Target, ribonuclease VapC from bacteria: MKYMLDTNILIYLLKHRPPSVAQRINALPIEDQLCMSFITYAELLKGAERSTRKNAVQQQLNQLTQQVPVLYPIDARICQHYAEQFTRLKLAGTPIGANDLWIACHALAENATLVTHNIREFERVQELSVITWVE

Starting nanobody (numbered sequentially, not by an antibody scheme): QVKLEESGGGLVQAGGSLRLSCAASGSAIRRYTIGWFRQAPGKEREFVADIIVRLNIAYYADSVKGRFTIYRDNYKNTVYLQMNSLKPEDTAVYYCNAHRSAVNEDYWGQGTQVTVSS

Computed backbone of the complex, before any changes:
């Protein structure tokens, strides 16, 4: 299976707290894949820009991306999902945050399960497989 | 299940360095979070450092940040703890720990003594 980790899940991994996130990764079959959206990577880099320890955080992120690859879109599928989901959510009066919608649509385009602590926001995205590893 | 064997402990002068090894058998370490804990006489066991081996993500107790480095061997089933700028308060028995899943499966080595003299 392919798991796309959102920004908060990756932060929990870097802090090693709570331990349940690392425990779930350790329990995964070896063939399962971990990745992040380029939107998530941008959010992590934004956090590094605001840190008083910018260089240390950037080195941490460089090491992280060696093991959790950053995915960039290769075709229009993410845009097609975005247009469909944005329109449906707007008409239903239940919008989600802009970056979160892009991350969700990237997971749809990749046929990935999104791992997040914010289940309630992402479950509004139709057809998206969403789980949490946070206890 | 995994079996852990620590090595590399010993006596060293303050300011010196040691490298501890945690060699694993019976299972691949990439399935584990491997950590080091230490216990000084009359004290509770305390966390030193761990590594999520699959992701190569390390985390350190504040007391050892900048002095200790935990890292995996890319070819052996082994995790190392490089301890630099050692202080007398680092004196303890150091235990390797392997932790795998949400069901709290913990495996421990027998420990290795580290003694830092002033």

All structures and effects on binding described here were predicted computationally, and none was measured.

## Step 1: Position 54

Arg54Thr, in CDR2, was predicted to weaken binding greatly. In the starting design, which served as the first parent, Arg54 hydrogen-bonded to the backbone of target loop residues Pro29 and Asp32. With threonine, the nanobody could not be placed reliably, probably because the short side chain lacked the reach and multiple donors of arginine. The parent was kept.

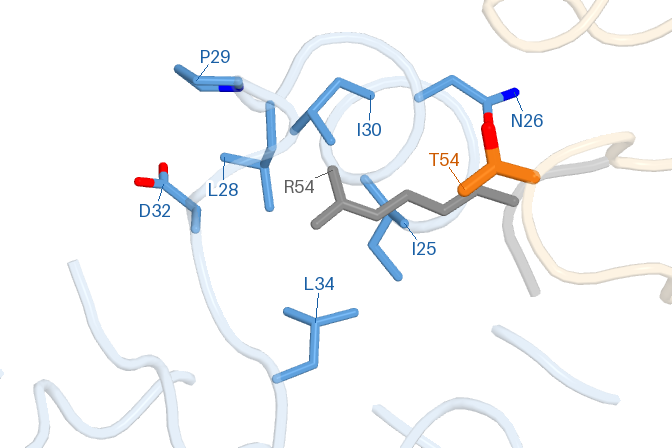
Arg54Thr near target Pro29, Ile30 and Asp32, with the old side chain in gray, the new one in orange and target residues in blue. The close-ups each come from a single predicted structure, whose polar contacts are dashed; the text goes by what most predictions agree on, which may be fewer bonds.

## Step 2: Positions 52 and 101

Ile52Lys/Ser101Asp sharply weakened predicted binding and was discarded. Ile52 in CDR2 had rested against target His16 and Ala22, whereas Ser101 in CDR3 only grazed target Gln23. The variant gave no dependable complex. Burying a charge in place of isoleucine may have been costly, but the two replacements were not tested separately.

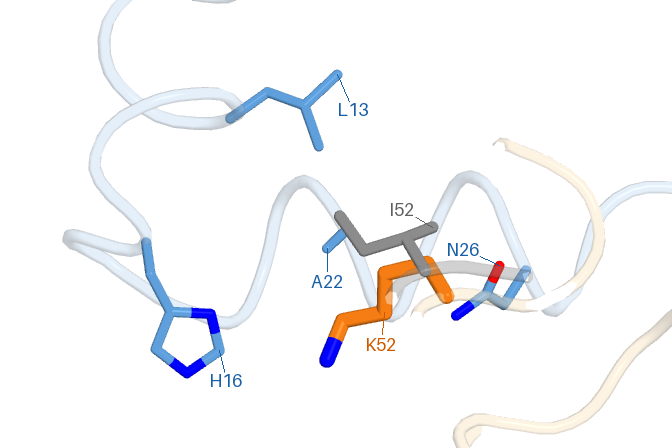
Ile52Lys with target Leu13, His16, Ala22 and Asn26.

## Step 3: Positions 52, 54, 59 and 100

For Ile52Thr/Arg54Tyr/Tyr59Met/Arg100Leu, binding was predicted to be much weaker, and the parent stayed. Besides altering binder Ile52 and Arg54, the set removed Tyr59, which lay against target Lys15 and His16, and Arg100, which lay against target Asn26. The new contacts could not be established. Given step 1, losing Arg54 may have been enough to account for the result.

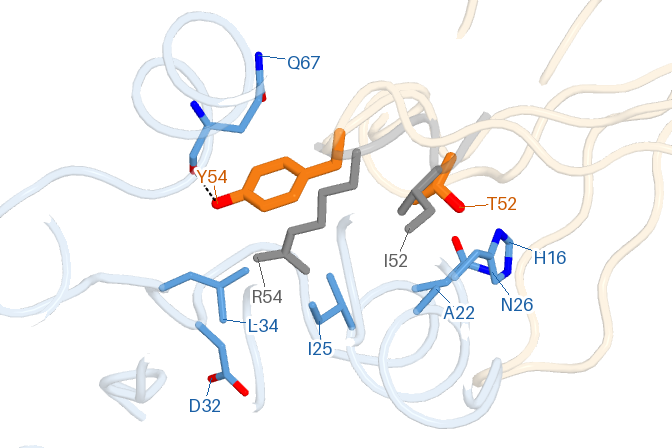
Arg54Tyr and Ile52Thr with target His16, Ala22, Asn26 and Asp32.

## Step 4: Position 57

Ile57Thr was predicted to weaken binding severely and was not retained. This CDR2 isoleucine had packed against target Leu14 and His16, with a backbone hydrogen bond to the latter. No reliable binding mode remained. Because threonine is also β-branched but is smaller and more polar, the site appeared to need hydrophobic bulk.

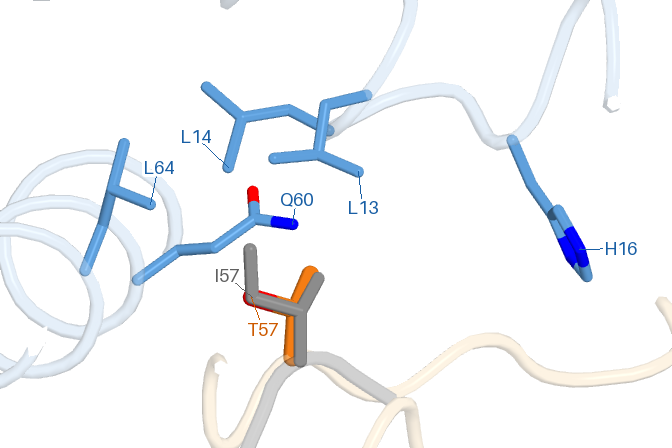
Ile57Thr among target Leu13, Leu14, His16 and Leu64.

## Step 5: Position 59

Tyr59Phe, in CDR2, weakened modelled binding, so tyrosine was kept. Without its hydroxyl, the ring left target Lys15 for Leu13 and Leu14 while staying against His16. That histidine also lost its packing with binder Ile52 and its hydrogen bond to the backbone of binder Ile57. The more hydrophobic ring may have shifted toward the leucines at its neighbours' expense.

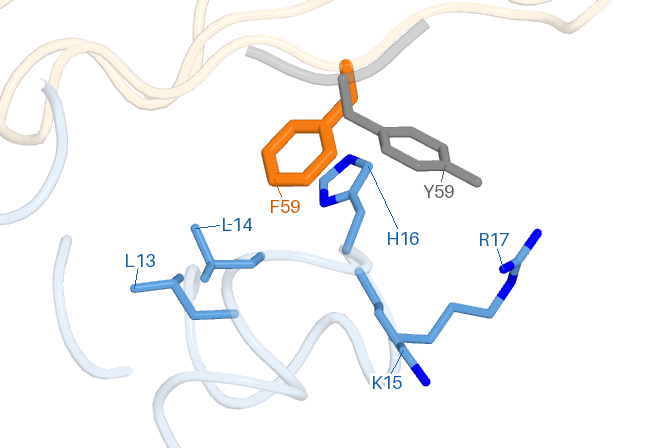
Tyr59Phe beside target Leu13, Leu14, Lys15 and His16.

## Step 6: Positions 31 and 54

Arg31Ser/Arg54Pro produced a large predicted weakening of binding and was rejected. Arg31 in CDR1 had made only marginal contact with target Asn26 and Ile30, and the variant's position on the target was uncertain. Proline cannot donate the hydrogen bonds that Arg54 made and could distort CDR2, making it the likelier, though unproven, cause.

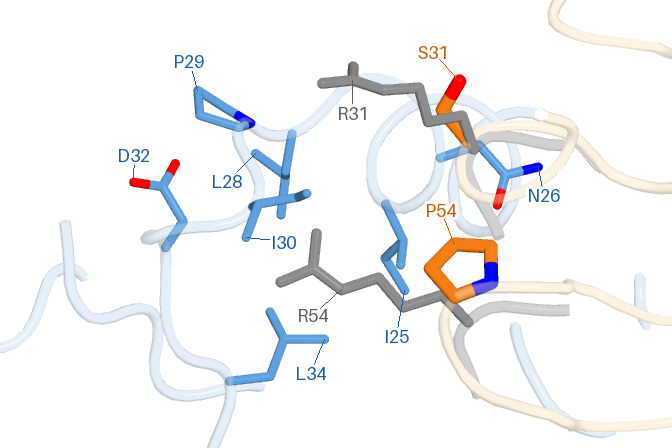
Arg54Pro and Arg31Ser near target Asn26, Pro29, Ile30 and Asp32.

## Step 7: Positions 52, 59, 100 and 101

Ile52Phe/Tyr59Asn/Arg100Lys/Ser101Gly was predicted to weaken binding substantially, leaving the parent in place. The original residues had packed against target Lys15, His16, Ala22 and Asn26, and no trustworthy arrangement emerged without them. Crowding by phenylalanine, loss of the tyrosine ring and a more flexible CDR3 were all plausible causes that could not be told apart.

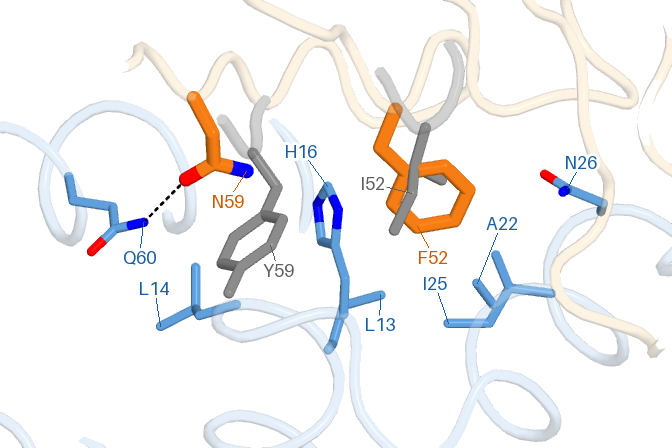
Ile52Phe and Tyr59Asn with target Leu13, Leu14, His16 and Ala22.

## Step 8: Positions 32 and 59

Tyr32Met/Tyr59Thr left predicted binding essentially unchanged and was not carried forward. In CDR1, methionine merely brushed target Asn26, as tyrosine had. Thr59 preserved the packing against target Lys15 and His16 and added a hydrogen bond to His16. Binder Arg54 and Ser101 gained hydrogen bonds to the backbone of target Ile25 and Gln23, respectively, and Ser101 also packed against Gln23. These additions brought no net benefit, but in this setting position 59 apparently did not require a ring.

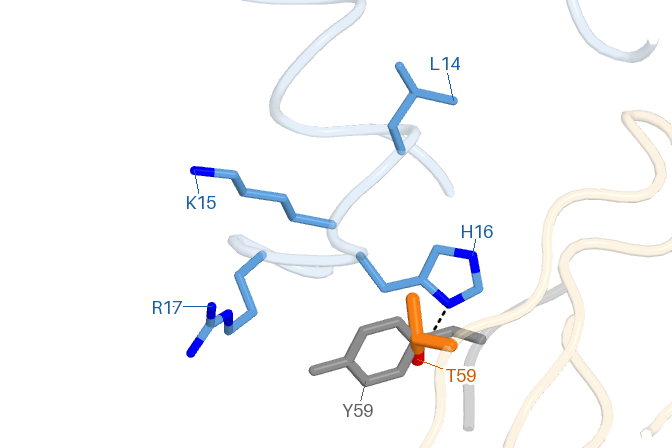
Tyr59Thr beside target Leu14, Lys15, His16 and Arg17.

## Step 9: Position 30

With Arg30Ser, binding was predicted to stay about the same, and the parent was retained. The CDR1 arginine had leaned on target Ile30, which serine scarcely reached. This packing therefore seemed to contribute little.

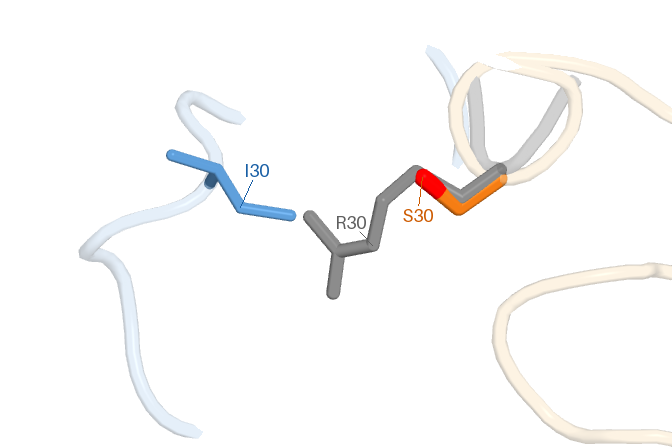
Arg30Ser next to target Ile30.

## Step 10: Position 102

Ala102Lys was predicted to strengthen binding and gave the new parent. Alanine in CDR3 had only a glancing contact with target Gln23, whereas lysine formed a salt bridge with Glu135 at the target's C terminus. The gain most likely came from a side chain long enough to bring a positive charge to that carboxylate.

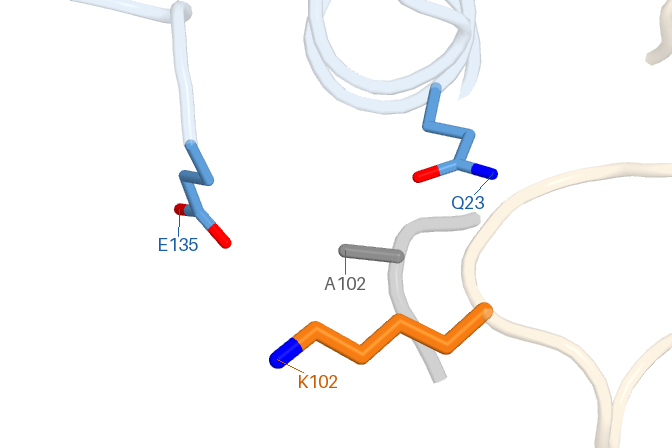
Ala102Lys with target Gln23 and Glu135.

## Step 11: Positions 33 and 58

Thr33Tyr/Ala58Leu greatly weakened computed binding relative to the Lys102 parent and was dropped. Thr33 in CDR1 had hydrogen-bonded to target Asn26, while Ala58 in CDR2 hardly met target His16. The complex could no longer be modelled with confidence. Both replacements added bulk, and tyrosine may not have fitted where threonine made its bond, although neither change was examined alone.

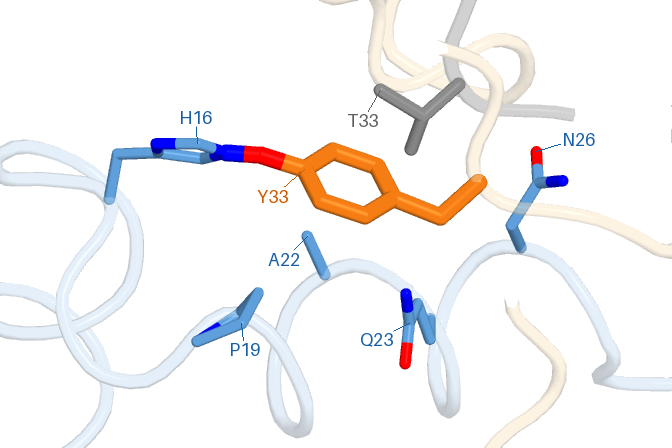
Thr33Tyr near target Ala22, Gln23 and Asn26.

## Step 12: Position 103

Val103Leu strengthened predicted binding and joined Lys102 in the parent. Neither valine nor leucine at this CDR3 position made persistent contact with the target, so the contacts did not explain the gain.

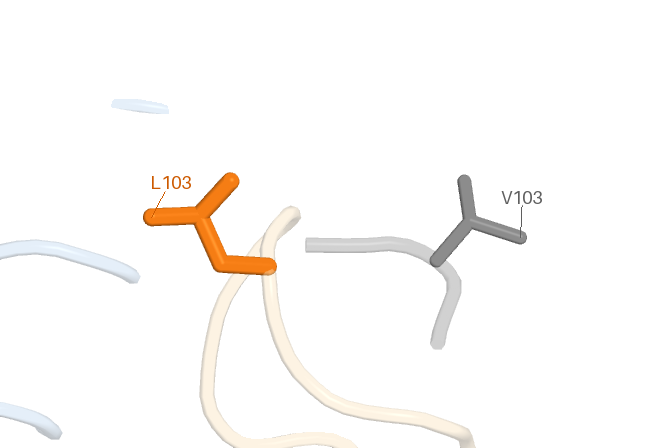
Val103Leu, with the old binder laid onto the new pose and no target residue close enough to be drawn.

## Step 13: Positions 52, 59, 99 and 101

Together, Ile52Leu/Tyr59Trp/His99Arg/Ser101Pro were predicted to strengthen binding, and all four were adopted. Leu52 stayed against target Ala22 and exchanged His16 for Ile25 and Asn26. Trp59 lay against target His16 and Ala22 and hydrogen-bonded to the backbone of Leu13 and Leu14. Unlike phenylalanine, tryptophan carries a ring NH, which may suit the carbonyls at the end of that helix. In CDR3, the hydrogen bond from His99 to target Gln23 gave way to one from the Arg99 backbone to target Asn26, while Pro101 packed against Gln23.

Elsewhere, binder Leu55 traded target Leu13 for Leu34 and Gln67, and binder Arg54 took over from Arg31 in bonding to the target Leu28 backbone. Binder Asp50 lost its hydrogen bond to target His16. No single replacement could be credited with the net gain.

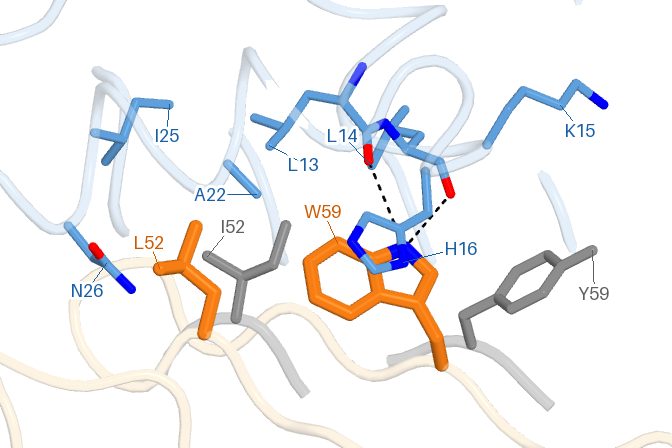
Tyr59Trp and Ile52Leu with target Leu13, Leu14, His16, Ala22, Ile25 and Asn26.

## Step 14: Positions 28 and 34

After Ala28Ser/Ile34Val, binding was predicted to be stronger, and this variant became the parent. Neither CDR1 position contacted the target consistently, before or after. Binder Arg31 regained its hydrogen bond to the target Leu28 backbone as Arg54 lost its own. The packing of Trp59 against target Ala22 and the bond from Arg99 to target Asn26 also disappeared. An indirect adjustment of CDR1 was possible, but the contacts offered no clear explanation.

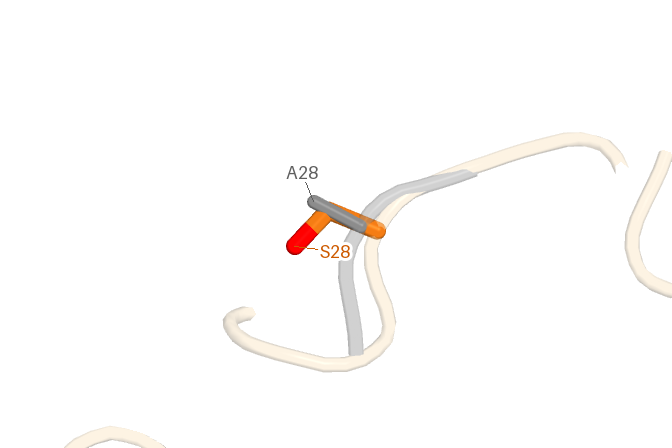
Ala28Ser, with no target residue near enough to be shown.

## Step 15: Positions 59 and 102

Trp59Tyr/Lys102Glu was predicted to weaken binding drastically and was rejected. Tyrosine still touched target His16 but lost the packing against Leu13 and the bonds to the Leu13 and Leu14 backbone. Lys102 had run along target Gln23, Arg24 and Ala27 and paired with Glu135, despite the nearby positive charge of Arg24. Glutamate only skimmed Gln23 and Ala27, and a new hydrogen bond from binder Arg100 to the target Asn26 backbone did not compensate. Loss of the salt bridge probably contributed, but its share could not be separated from that of the tryptophan.

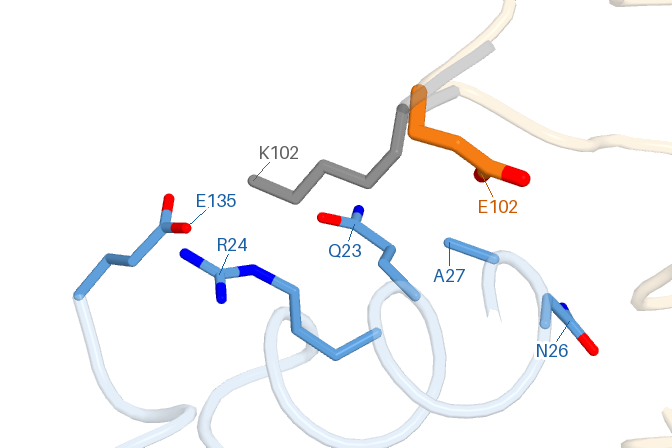
Lys102Glu with target Gln23, Arg24, Ala27 and Glu135.

## Final design and target preferences

The best design came from step 14 and carried Ala28Ser/Ile34Val/Ile52Leu/Tyr59Trp/His99Arg/Ser101Pro/Ala102Lys/Val103Leu. Its interface was modelled confidently, and it was predicted to bind far more strongly than the starting nanobody.

Final sequence: QVKLEESGGGLVQAGGSLRLSCAASGSSIRRYTVGWFRQAPGKEREFVADILVRLNIAWYADSVKGRFTIYRDNYKNTVYLQMNSLKPEDTAVYYCNARRPKLNEDYWGQGTQVTVSS

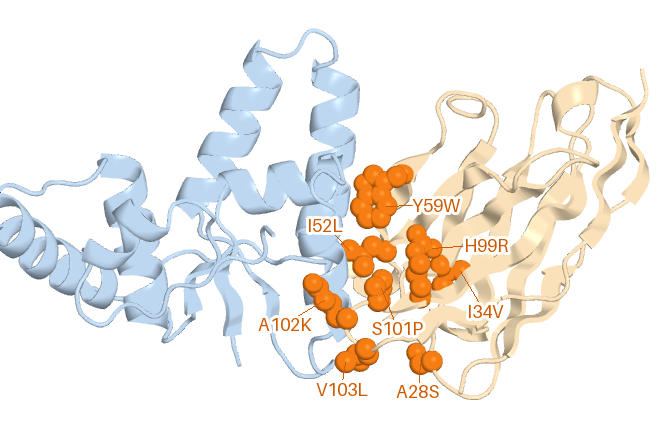
The whole final complex, with the target in pale blue, the binder in pale orange and side chains that differ from the start as orange spheres.

The predictions favored an interface built around CDR2, with arginine at 54 to bond to the backbone of target Pro29, Ile30 and Asp32, and a hydrophobic isoleucine at 57 against target Leu13 and Leu14. Binder Leu55, never varied, covered target Ile25, Leu34, Gln67 and Val68. Leucine at 52 against target Ala22, a hydrogen-bonding tryptophan at 59 and proline at 101 against target Gln23 were favored as a group with Arg99. In CDR3, a long, positive side chain at 102 to reach target Glu135 was favored on its own, as was leucine at 103. In CDR1, Arg31 and the small, polar Thr33 supplied hydrogen bonds, whereas position 30 tolerated serine.

The predictions argued against threonine at binder positions 54 or 57 and phenylalanine at 59. On the less certain evidence of combined replacements, they also disfavored tyrosine or proline at 54, charged, polar or aromatic residues at 52, added bulk at 33 and 58, and a negative charge at 102.